Researcher: Which surface does this 94-residue minibinder cover? Its target is a transcription elongation factor GreA/GreB C-terminal domain-containing protein from Actinomycetes.

Target: MTTESVWMTPAALERLEAELAELSRPGRTLTDTEQARATELRAIVRNAEVGLKPDDGLVEPGMRITVRFDDDAEPTSFLLGSRELADLDTSVDLDVYSPTSPLGAAITGHYVGDTVTYQAPNRAVQVTVLEAVPFG

Starting binder: SAEREFREGILRMIFENEPPEEHVELLAELDEDAWEYLRVLVNRYRQKMERKRRRVEESGGDLERDLREYRRKLEGELADKIRALYEIVREKSQ

Modeller: It covers a patch of strands, loops and helical segments, including the target's hydrophobic F69, Y97, L103, Y118 and P121, acidic D71, D72, E74 and D95, and basic R83. The binder lays helix 3 across it, with helix 4 near P121. All structures and binding outcomes here are computed, not measured. Each candidate is compared with the baseline, the best design so far.

Researcher: Should R39P, in the binder's helix 3, be expected to bind worse than the starting design?

Modeller: Yes, it is predicted to bind far worse. Binder R39 rests against target Y97, despite lying near the like-charged R83. With proline, the binder has no reliable placement. Proline lacks a backbone amide hydrogen, so it probably distorts the main binding helix.

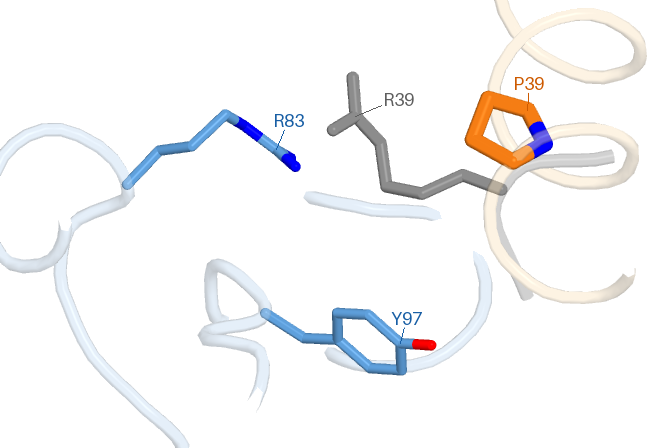
R39P laid onto the earlier pose, with the old side chain gray, the new one orange, and target R83 and Y97 blue. Only one of the repeated predictions is pictured each time, with dashes for its possible hydrogen bonds; the text follows the consensus of the predictions, so the two can differ.

Researcher: Is Q47T, further along that helix, predicted to be a stronger binder?

Modeller: No, a weaker one. Glutamine lies against target T76 and S77 and hydrogen-bonds to the S77 backbone. Threonine only grazes P75 and T76, and binder Y37 loses contact with target Y118. Shorter reach and a poorer fit in a helix may both contribute.

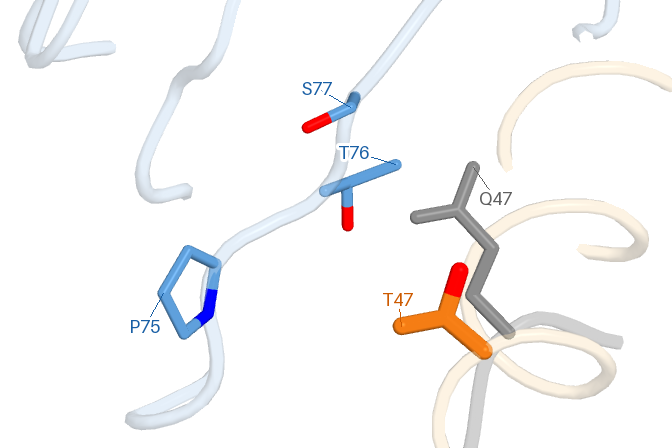
Q47T beside target P75, T76 and S77.

Researcher: How does D33L, early in helix 3, affect the predicted favorability of binding?

Modeller: It is essentially unaffected. Aspartate only brushes target P102, whereas leucine settles against P102 and P121, and binder R55 gains a salt bridge to target E74. The extra contact brings no clear computed benefit, so D33 stays.

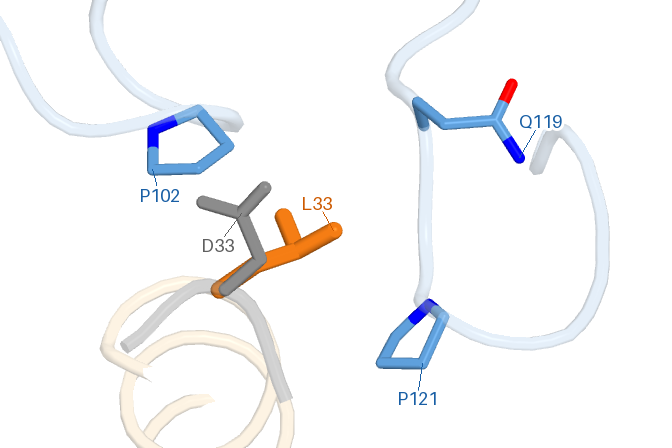
D33L with target P102, Q119 and P121.

Researcher: Should we expect E36L, one turn along, to bind worse than the baseline?

Modeller: No, the prediction is about the same. Glutamate forms a salt bridge with target R83 and touches P102. Leucine meets S101 instead, while binder Y37 loses contact with target Y118. The salt bridge appears dispensable, but the substitution offers no advantage and is not kept.

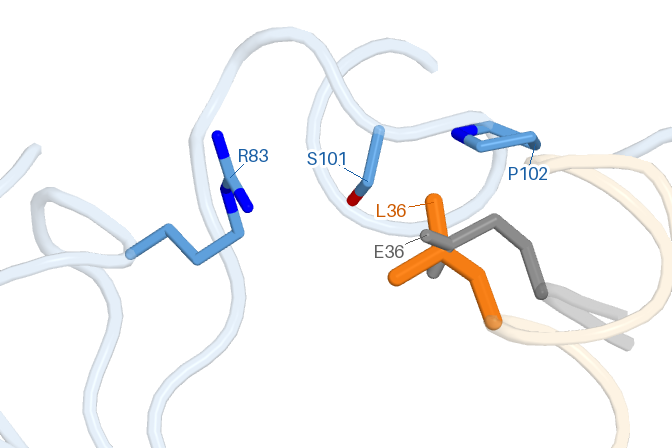
E36L near target R83, S101 and P102.

Researcher: Does V40L, in the middle of helix 3, make a stronger binder in the predictions?

Modeller: No, it binds about as well. Both side chains nestle against target F69, Y97 and L103. The binder's backbone gains hydrogen bonds to Y97, but its N43 loses one there, and its R46 loses a salt bridge to target D95. This hydrophobic patch seems to accept either size. V40 stays.

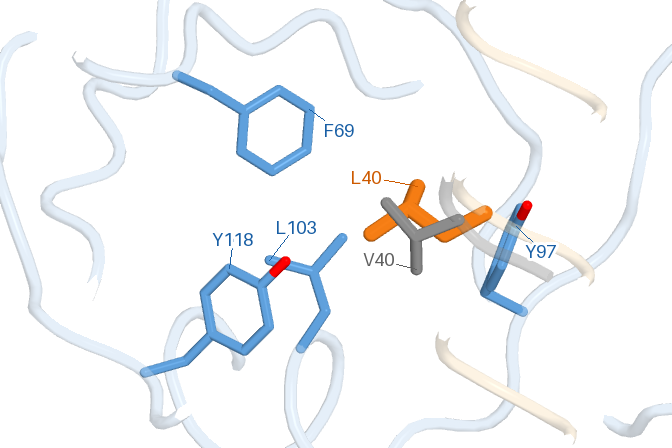
V40L among target F69, Y97, L103 and Y118.

Researcher: What does Y37L, on the same helix, do to the computed favorability of binding?

Modeller: It goes down sharply. Tyrosine spreads over target Y118, A120 and P121, and the leucine candidate has no trustworthy binding arrangement. A flat ring suits aromatic and proline surfaces, so hydrophobicity alone is probably insufficient here.

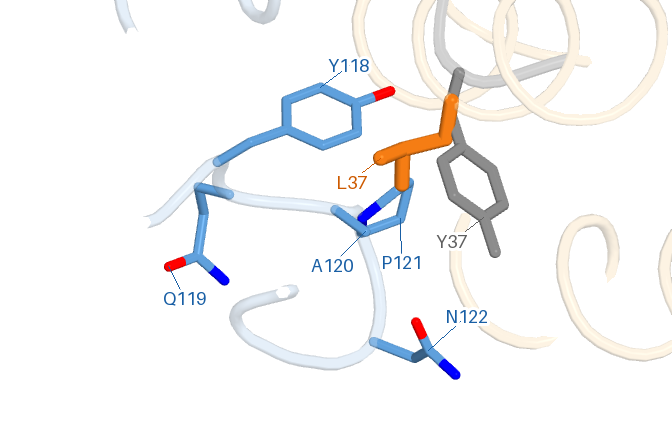
Y37L laid onto the earlier pose, with target Y118, A120, P121 and their neighbors.

Researcher: Is R44W, also in helix 3, expected to bind worse than the baseline?

Modeller: Yes, worse. Arginine lies against target F69 and T76 while forming salt bridges with D71 and D72. Tryptophan offers just a hydrogen bond to D72. Binder K48 and R55 gain contacts with target E74, but these apparently cannot replace arginine's packing and charge pairing.

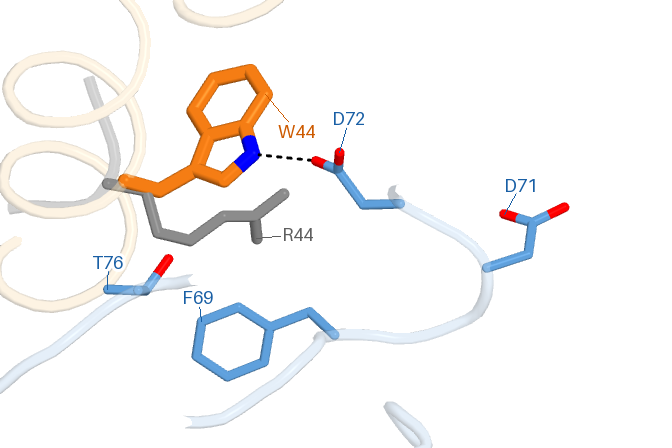
R44W with target F69, D71, D72 and T76.

Researcher: Is R44N a stronger binder, as modelled?

Modeller: No, it is predicted to be far weaker. No dependable pose emerges, so its contacts are unknown. Asparagine is polar but short and neutral, and presumably cannot span target F69 and engage the acidic loop as arginine does.

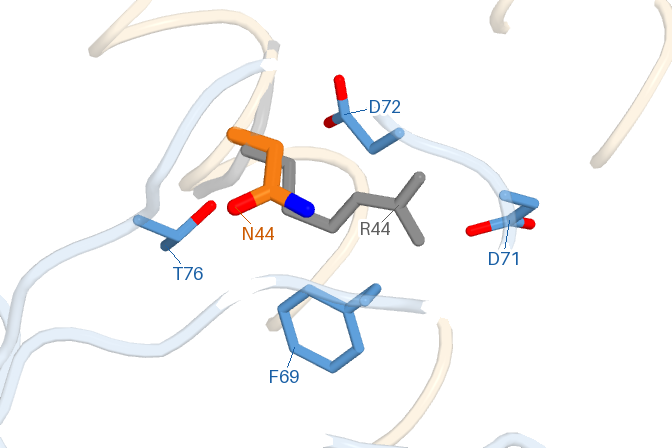
R44N laid onto the earlier pose beside target F69, D71, D72 and T76.

Researcher: How is predicted binding affected by R44G?

Modeller: It becomes much less favorable, and the binder's placement is again uncertain. Glycine removes the whole side chain that pairs with target D71 and D72, and its flexibility may also loosen the helix.

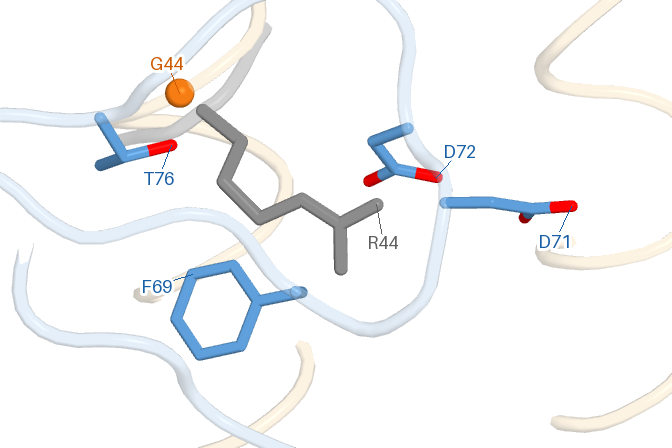
R44G with target F69, D71, D72 and T76.

Researcher: Should Q47L be expected to weaken binding?

Modeller: Yes, it comes out worse than the baseline. Leucine still touches target T76 but gives up glutamine's contact with S77, including the backbone hydrogen bond. Together with threonine, this suggests that the position prefers a polar group with some reach.

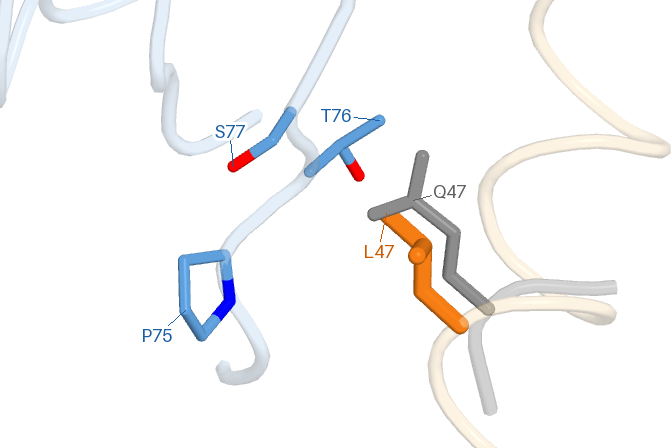
Q47L beside target P75, T76 and S77.

Researcher: Is E32Y, near the start of helix 3, predicted to bind more strongly?

Modeller: Yes, more strongly, and it becomes the baseline. Glutamate has no lasting contact, while tyrosine hydrogen-bonds to target T100 and leans on S101, plausibly extending the interface along that loop. Elsewhere, binder R55 pairs with target E74, binder R46 releases target D95, and binder A84 replaces I88 against target N122.

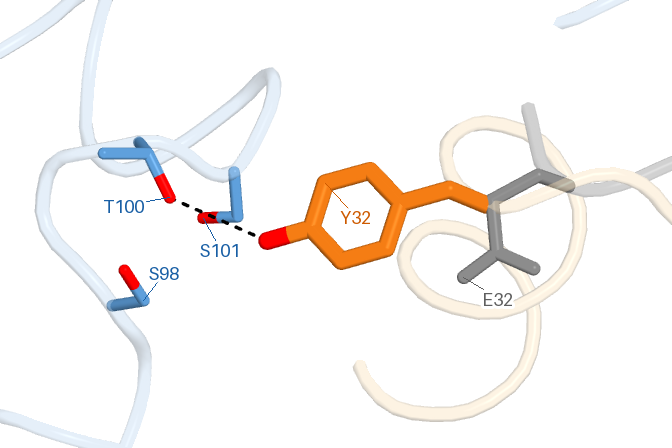
E32Y with target S98, T100 and S101.

Researcher: With Y32 in place, how does Q47H affect the computed favorability of binding?

Modeller: It goes up, and H47 is carried forward. Glutamine touches target T76 and bonds to the S77 backbone, yet histidine has no consistent partner here. Binder Y32, D80 and A84 gain contacts with target T100, N122 and P121, respectively, while binder V40 and N43 lose some. The contacts do not clearly explain the gain.

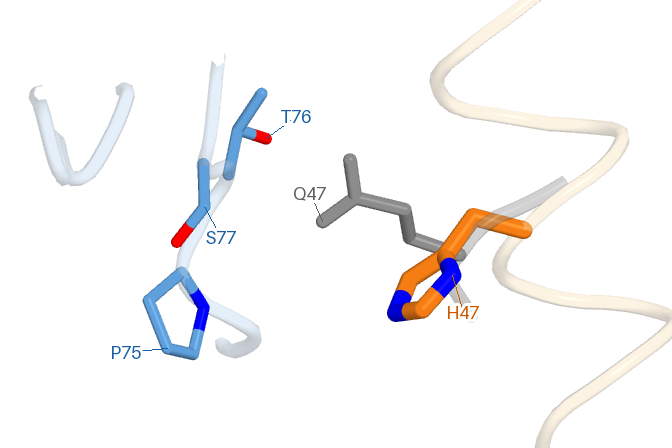
Q47H near target P75, T76 and S77.

Researcher: Would you expect E36Y to bind worse than this baseline?

Modeller: Yes, far worse in the prediction. Glutamate pairs with target R83 and touches S101, whereas tyrosine leaves the complex without a credible arrangement. Since leucine is tolerated without that salt bridge in the earlier background, crowding by the ring is a likelier cause than lost charge.

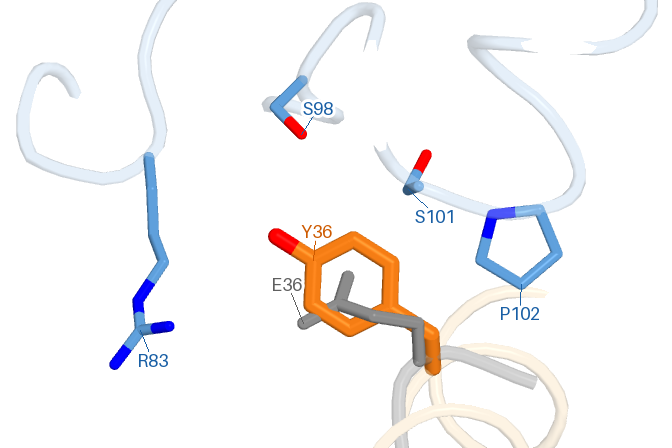
E36Y with target R83, S98, S101 and P102.

Researcher: Is the charge reversal R39E modelled as a stronger binder?

Modeller: No, a weaker one. Glutamate turns the like-charge encounter with target R83 into a salt bridge and still touches Y97, and binder K48 pairs with target E74. However, arginine's packing against R83 disappears, as does binder Y32's against target T100. Those losses may matter more than the attractive charge pairing.

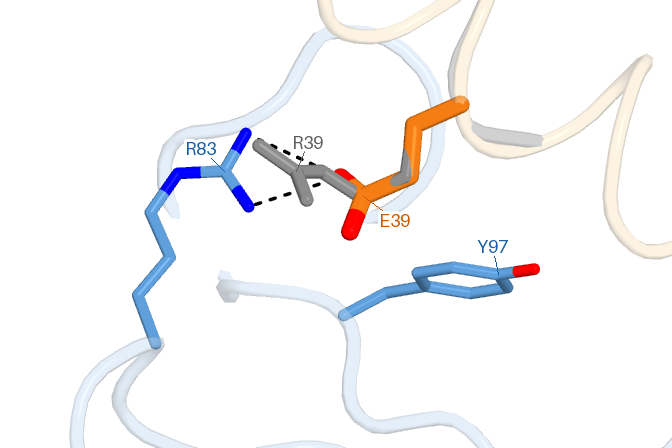
R39E beside target R83 and Y97.

Researcher: What happens to predicted binding with R44I?

Modeller: It becomes far less favorable. Arginine's contacts with target F69, D71 and D72 give way to an unresolved pose. Isoleucine offers hydrophobic surface but no charge. Tryptophan, asparagine and glycine also fall short, which points to a need for both length and positive charge.

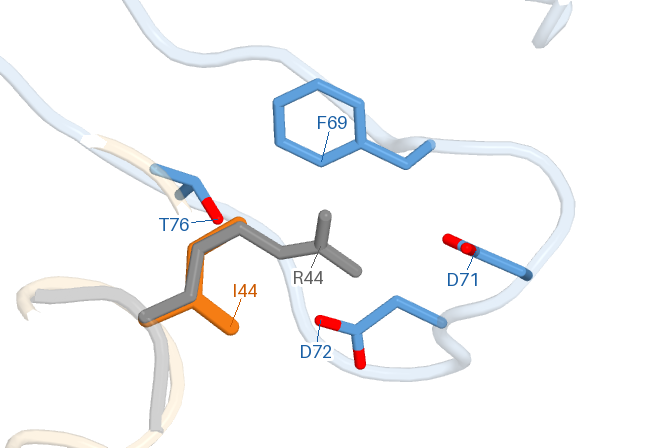
R44I laid onto the earlier pose, with target F69, D71, D72 and T76.

Researcher: Should I88A, in helix 4, be expected to bind worse than the baseline?

Modeller: No, it is predicted to bind better, and A88 joins Y32 and H47. Isoleucine presses against target P121, which alanine scarcely reaches. Binder K48 gains a salt bridge to target E74, while binder E36 loses its bridge to target R83. Less bulk may let the helices settle more comfortably, though the contacts do not establish that.

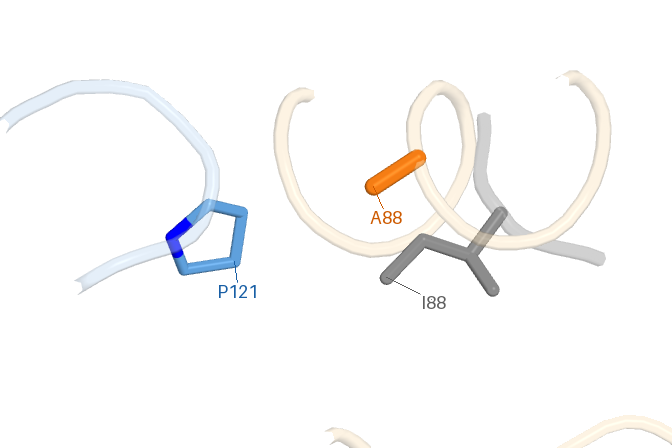
I88A next to target P121.

Researcher: Does H47E give a stronger predicted binder?

Modeller: No, a far weaker one. In the current baseline, histidine hydrogen-bonds to target D95. Glutamate finds no stable partner and the binder shifts, separating its Y32 from target T100 and undoing its R39's packing against target R83. Repulsion from the acidic surface around D95 is a plausible cause.

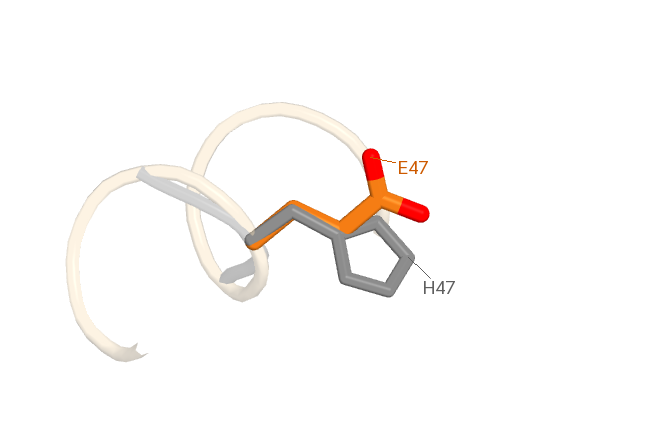
H47E with the old binder laid onto the new pose and no target residue close enough to draw.

Researcher: How does Y37W affect the modelled favorability of binding?

Modeller: It is about unchanged, so Y37 stays. Tryptophan covers the same target residues, Y118, A120 and P121, and binder E36 regains its salt bridge with target R83. Set against the leucine result, this suggests that an aromatic face matters more than which ring supplies it.

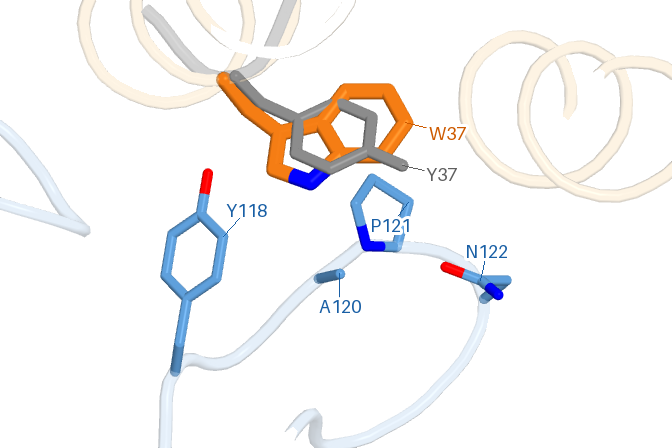
Y37W with target Y118, A120, P121 and N122.

Researcher: Which design ranks best overall?

Modeller: The one carrying E32Y+Q47H+I88A. It is predicted to bind far better than the start, with a confidently modelled interface.

Final binder: SAEREFREGILRMIFENEPPEEHVELLAELDYDAWEYLRVLVNRYRHKMERKRRRVEESGGDLERDLREYRRKLEGELADKIRALYEAVREKSQ

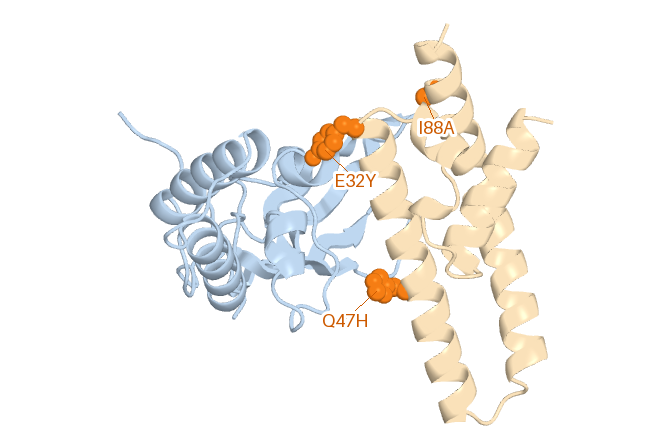
The whole final complex, with the target pale blue, the binder pale orange and the side chains from E32Y+Q47H+I88A as orange spheres.

Researcher: What does this target want from a binder?

Modeller: The predictions favor an intact helix 3 with an aromatic ring at position 37 over target Y118, A120 and P121, and arginine at 44 reaching past target F69 to D71 and D72. Between them, valine or leucine at 40 suits target Y97 and L103. They also favor tyrosine at 32 against target T100 and S101, arginine at 39, histidine at 47, and a small alanine at 88 on helix 4. Binder K48, R51, R55 and K81 complement the target's acidic loop, although no substitution tests their contribution.

The computed results argue against proline or glutamate at 39, leucine at 37, tyrosine at 36, neutral replacements at 44, and threonine, leucine or especially glutamate at 47. Leucine at 33 or 36 is tolerated without benefit. On this surface, an added contact or salt bridge does not by itself mean stronger predicted binding.